# Nanobody mutations at a charged helical site on a BLUF protein

The site posed a problem of mixed chemistry: small nonpolar patches lay among acidic and basic side chains, on helices and the loops beside them. A binder had to cover those patches without burying an unpaired charge. The target was a BLUF protein (sensor of blue light using FAD) from Cognatishimia, possibly a single domain of it, and the binder was a 113-residue nanobody.

Target sequence: MFYRIIYMSTANGNPEQAELEALMQRARRNNERDGITGLVAYHDFTFIQVLEGPEDNVRACFDRIRDSKLHRNIILVYEAHTGARLFDRYAMAFVPSADRNRPVNTAFTNLRNLFDGDIGKRLETDVAAEGFLRAFYDTMRGL

Starting nanobody: QVQLQESGGGLVQAGGSLRLSCAASGNISLIELMGWYRQAPGKEREFVAAIDIDGTTNYADSVKGRFTISRDNAKNTVYLQMNSLKPEDTAVYYCASIDWGYWGQGTQVTVSS

All structures and binding outcomes were computational estimates, and none was measured. Residues were numbered sequentially along each chain, not by an antibody scheme.

In the starting model, the nanobody's E32, D52, D54 and D99 formed salt bridges with the target's R26, R29 or both. Nanobody L33 rested against target L23 and R26. In the framework, Y37 hydrogen-bonded to target E19, F47 covered A18 and E19, and E46 sat near the similarly charged E16. Every mutation below was made in the nanobody and compared with the working design, the best obtained up to that point.

## 1. L33, T56 and N58

The combination of L33->F, T56->S and N58->R was expected to hurt binding. L33, in CDR1, had lain against target L23 and R26. In CDR2, T56 had grazed target Q25 and R29, while N58 had touched A22 and hydrogen-bonded to Q25.

The variant could not be placed reliably on the target. Phenylalanine may have crowded the helix, or the new arginine may have been repelled by target R29, but these effects were not separable. The starting sequence remained the working design.

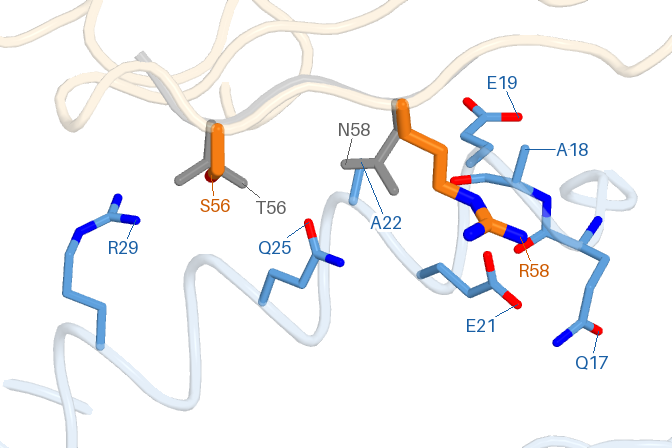
N58->R and T56->S are overlaid on the earlier pose near target A22, Q25 and R29, with old side chains in gray, new ones in orange and target residues in blue. In every panel, a dashed line is a polar contact in that particular model; the text counts only contacts that most of the models share.

## 2. D52 and I53

Introducing D52->R and I53->F into CDR2 was predicted to be deleterious. D52 had formed salt bridges with target R26 and R29, whereas I53 had made no consistent contact.

No dependable complex was obtained. Placing a positive charge against these arginines was the likelier cause, although the bulkier residue at 53 could have contributed. Neither mutation was kept.

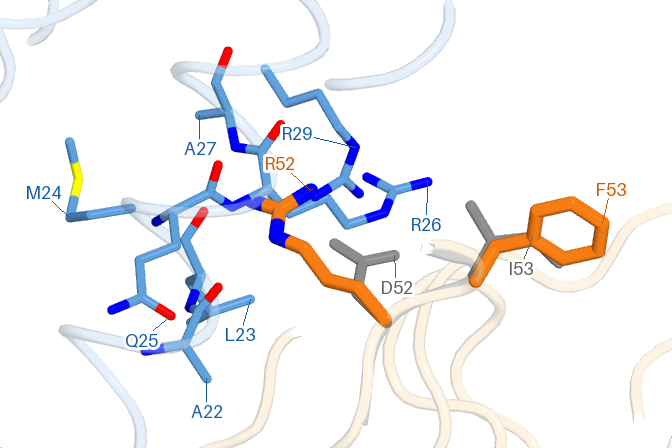
D52->R and I53->F are superimposed on the earlier pose beside target R26 and R29.

## 3. N58

On its own, N58->Y was predicted to be beneficial. This CDR2 residue gave up its hydrogen bond to target Q25 and instead lay across E21, A22 and Q25. A flat aromatic ring can cover an alanine and the aliphatic stems of its polar neighbours, which probably outweighed an exposed hydrogen bond.

Elsewhere, nanobody L33 reached target A22 and E32 settled against R26. The main-chain hydrogen bond with target K69 passed from D99 to W100. Y58 entered the working design.

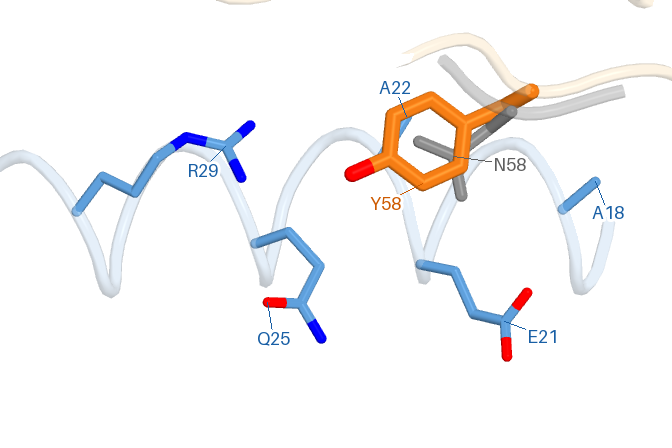
N58->Y is shown with target E21, A22 and Q25.

## 4. D54, T56 and Y58

Together, the CDR2 mutations D54->A, T56->E and Y58->Q were expected to hurt binding severely. D54 had paired with target R29, T56 had lacked a stable contact, and Y58 had covered E21, A22 and Q25.

The variant's position on the target was uncertain. Removing a carboxylate and an aromatic ring at once plausibly explained the loss, and the glutamate at 56 evidently did not compensate. All three were discarded.

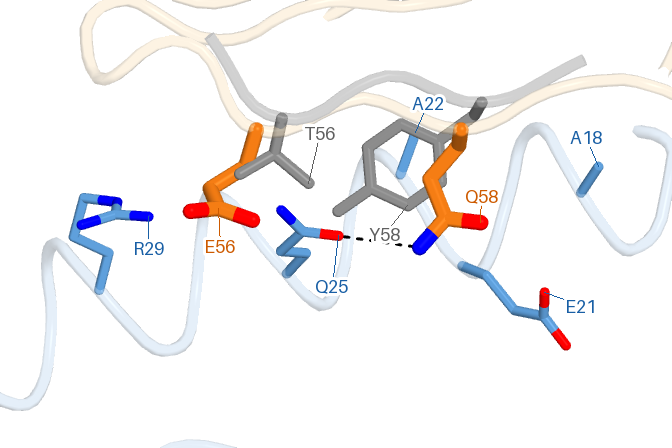
Y58->Q and T56->E appear with target E21, A22, Q25 and R29.

## 5. E32 and I98

Pairing E32->W with I98->V was expected to help. In CDR1, E32 had both touched target R26 and formed a salt bridge with it, and tryptophan retained only the packing. In CDR3, valine preserved isoleucine's contact with target L23.

Nanobody D99 also lost its salt bridge to R26, and Y58 no longer touched Q25. An indole ring can interact favourably with arginine through cation–π attraction, which may have offset these losses while D52 still balanced the charge. Neither mutation was tested alone, and both joined the working design.

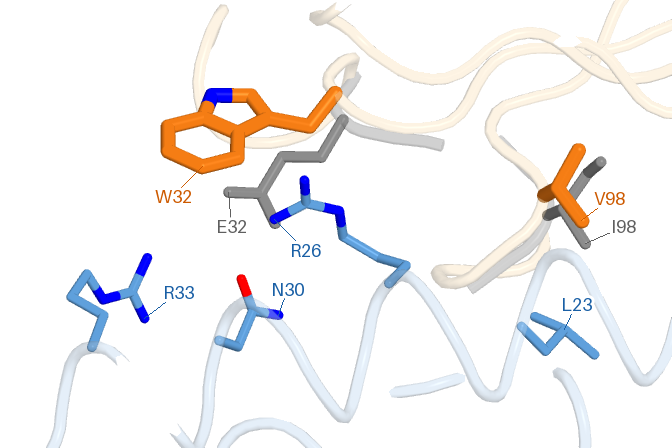
E32->W and I98->V are drawn with target L23, R26, N30 and R33.

## 6. Y58 and V98

The prediction for Y58->N with V98->T was strongly deleterious. Y58 had covered target E21 and A22, and V98 had contacted L23. The variant yielded no trustworthy binding geometry.

The reversion at 58 undid the beneficial mutation of trial 3. Threonine resembles valine in shape, but would have presented a hydroxyl to a leucine that could not hydrogen-bond with it through its side chain. Either loss of nonpolar surface could have mattered, and the working design was unchanged.

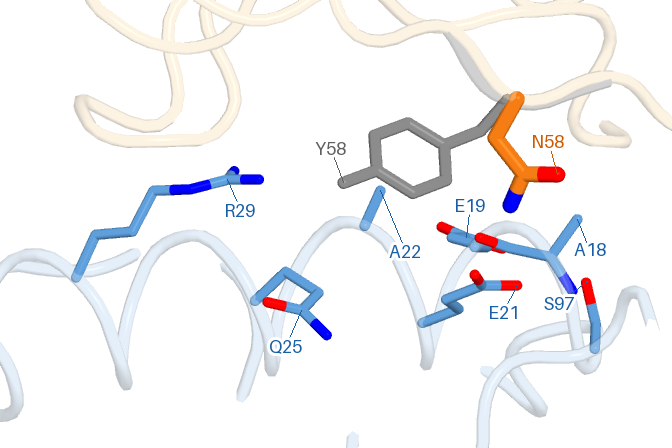
Y58->N is overlaid on the earlier pose near target E21 and A22.

## 7. G101

The single CDR3 mutation G101->R was expected to hurt binding greatly. Glycine had only brushed target K69 and L70, and the arginine variant could not be positioned with confidence.

Such slight contact did not explain the result. With W100 adjacent, the loop may have lacked room for another large side chain or depended on glycine's flexibility. G101 was retained.

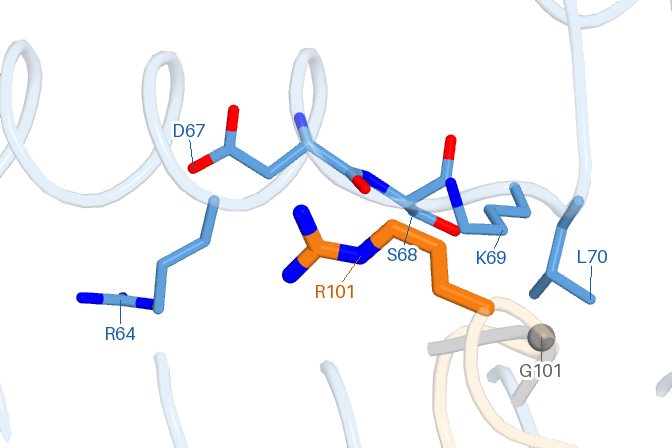
G101->R is superimposed on the earlier pose beside target D67, S68, K69 and L70.

## 8. Y102

Y102->R, also in CDR3, was predicted to be highly deleterious. The tyrosine had rested against target K69, and no reliable arrangement emerged after its replacement.

An aromatic ring suits both the hydrocarbon stem and the charged tip of lysine. Arginine would instead have brought like charges together, a plausible source of the penalty. The mutation was dropped.

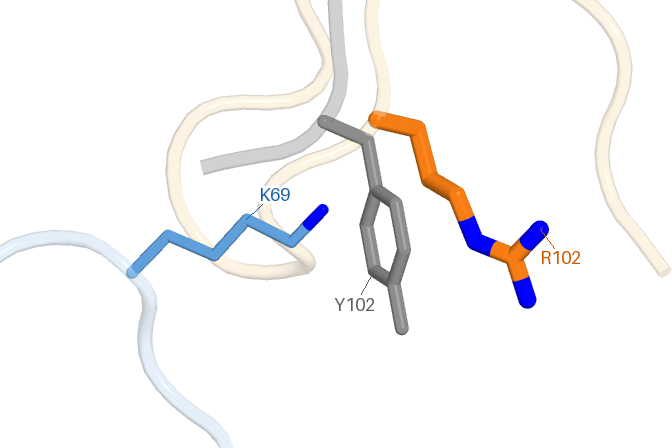
Y102->R is shown with target K69.

## 9. L33 and D99

A large deleterious effect was predicted for L33->F combined with D99->P. L33 had fitted against target A22, L23 and R26, while D99 had made a backbone hydrogen bond to S68. The variant had no well-defined placement.

Proline lacks an amide hydrogen and restricts the main chain, so it could have disrupted the approach of CDR3. Phenylalanine at 33 had also featured in trial 1, again with other mutations. The working design stayed as it was.

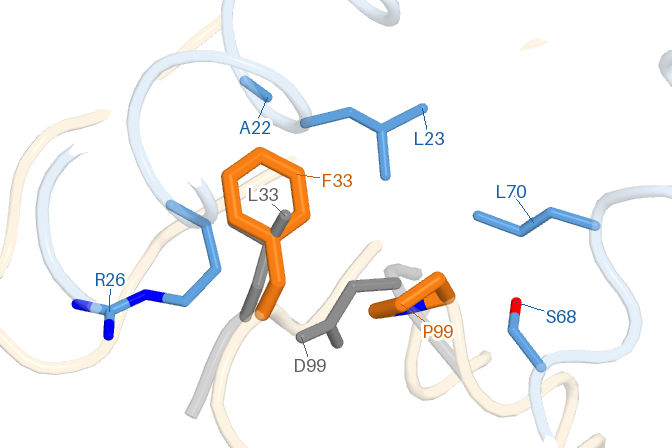
D99->P and L33->F are overlaid on the earlier pose near target A22, L23, R26 and S68.

## 10. L33, V98 and D99

L33->Y, V98->M and D99->V were jointly expected to hurt by a wide margin. L33 and V98 had converged on target L23, and D99 had been hydrogen-bonded to S68.

No credible complex was modelled. Larger residues at both 33 and 98 may have overfilled the space around L23, and β-branched valine at 99 may have altered the loop. The set was rejected without any one cause being isolated.

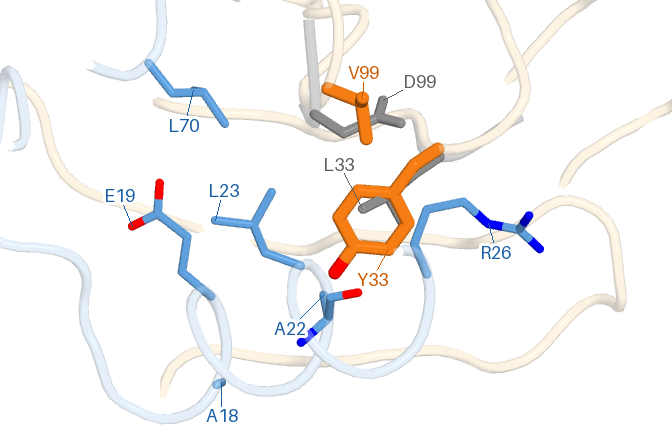
D99->V and L33->Y are superimposed on the earlier pose beside target A22, L23, R26 and L70.

## 11. D52

The mutation D52->E was predicted to be strongly deleterious. Aspartate had bridged target R26 and R29, whereas glutamate touched and paired with R29 alone. Nanobody D99 regained a salt bridge to R26, but this did not rescue the variant.

Because charge was conserved, the result pointed to geometry: the extra methylene apparently carried the carboxylate out of reach of R26. D52 was kept.

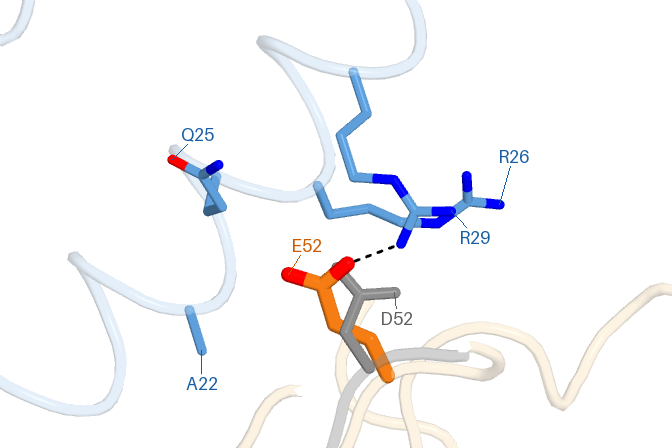
D52->E is drawn with target R26 and R29.

## 12. T56, W100 and G101

The set T56->S, W100->R and G101->R was expected to help binding. T56 had only skimmed target R29, whereas serine hydrogen-bonded to it. W100 had lain against target R64 and D67, with a main-chain hydrogen bond to K69. R100 pointed elsewhere, forming a salt bridge with E19, hydrogen-bonding to the backbone of N12 and packing against K69 and L70. R101 contacted D67 and S68, which glycine had not.

Nanobody D99 exchanged its hydrogen bond to S68 for a main-chain one with K69, and Y102 lost contact with K69. Since G101->R alone had been deleterious, its effect depended on context. Removing W100 may have vacated the surface near D67 for R101. No mutation could be credited individually, and all three entered the working design.

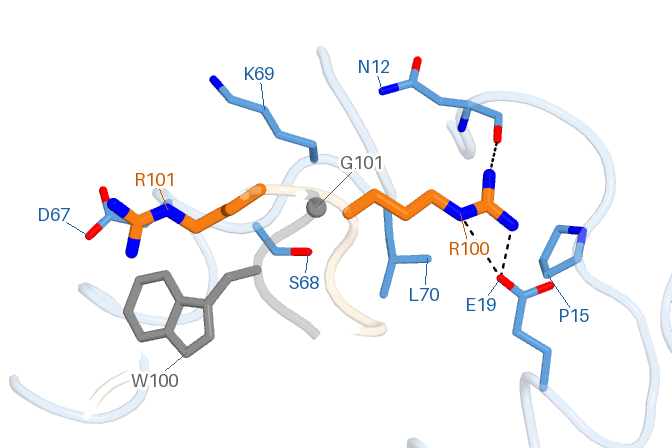
W100->R and G101->R are shown with target N12, E19, D67, S68, K69 and L70, the previous binder being overlaid on the new pose.

## 13. D52

In the updated background, D52->E was again expected to hurt severely. D52 had still paired with target R26 and R29, and this time the glutamate variant could not be placed reliably.

The agreement with trial 11 suggested that the preference for the shorter acid persisted despite the rearranged CDR3. Aspartate remained in the working design.

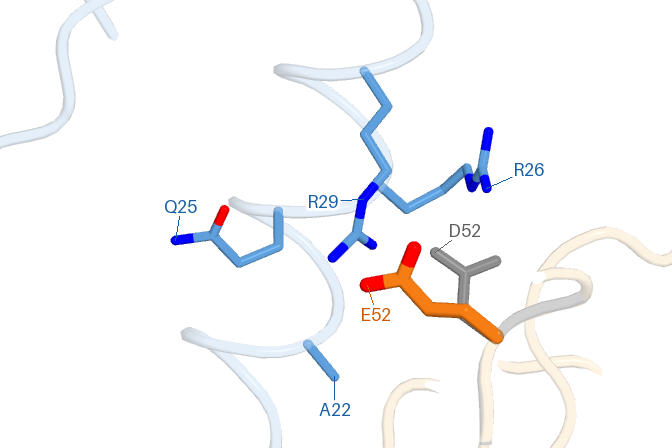
D52->E is overlaid on the earlier pose near target R26 and R29.

## 14. I53 and R100

I53->M with R100->L was predicted to be very deleterious. I53 had made only marginal contact with target R26, while R100 had engaged N12, E19, K69 and L70. The resulting complex was poorly defined.

Leucine could supply nonpolar packing, but neither the salt bridge nor the side-chain hydrogen bond. That loss was the more probable cause, perhaps because the loop arrangement with R101 relied on it, although methionine was not tested separately. Neither mutation was adopted.

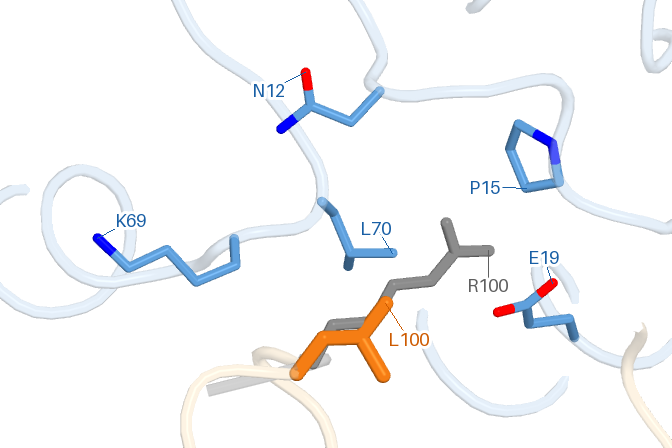
R100->L is superimposed on the earlier pose beside target N12, E19, K69 and L70.

## 15. W32 and D52

Combining W32->Q and D52->W was expected to do substantial harm to binding. W32 had rested on target R26, and D52 had paired with R26 and R29. No dependable orientation was found for the variant.

These mutations removed the ring and the carboxylate that flanked R26. Tryptophan at 52 probably could not replace a compact charged group between the arginines. Both were discarded.

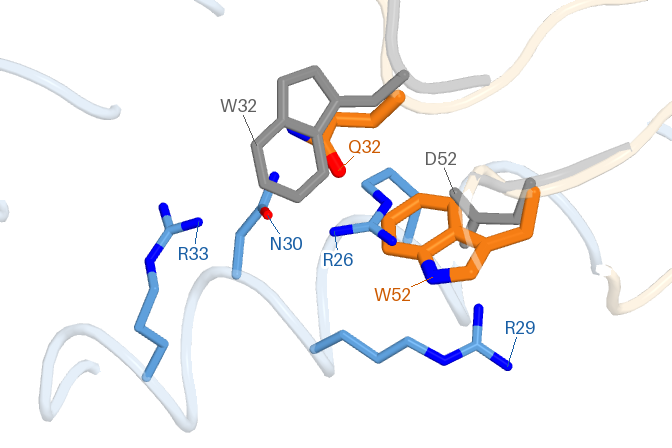
D52->W and W32->Q are overlaid on the earlier pose near target R26, R29, N30 and R33.

## Final design and requirements of the site

The best design was that of trial 12, carrying E32->W, T56->S, N58->Y, I98->V, W100->R and G101->R. It was predicted to bind far better than the starting nanobody, although confidence in its modelled interface was only moderate.

Final nanobody: QVQLQESGGGLVQAGGSLRLSCAASGNISLIWLMGWYRQAPGKEREFVAAIDIDGSTYYADSVKGRFTISRDNAKNTVYLQMNSLKPEDTAVYYCASVDRRYWGQGTQVTVSS

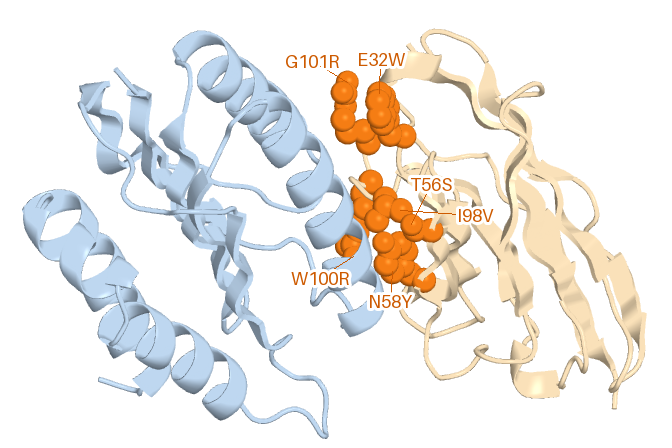
The complete final complex is shown with the target in pale blue, the binder in pale orange and side chains that differ from the start as orange spheres.

On the helical face, the predictions favored acidic and aromatic partners for target R26 and R29. The clearest requirement was aspartate at nanobody position 52, supported by D54 and S56 at R29 and by W32 against R26. Tyrosine at 58 was preferred to asparagine over target E21 and A22. Compact aliphatic residues at 33 and 98 suited target L23, though alternatives were tried only in combinations. Framework Y37 and F47 covered the region around target A18 and E19, and the charge mismatch between nanobody E46 and target E16 went untested.

At the loops, the predictions favored R100 reaching target E19 and N12, R101 beside D67 and S68, and a main-chain hydrogen bond from D99 to K69. They disfavored glutamate at 52 and, while W100 was present, arginine at 101 or 102. With less certainty, they also argued against arginine or tryptophan at 52, aromatic residues at 33, threonine or methionine at 98, proline or valine at 99, and leucine at 100.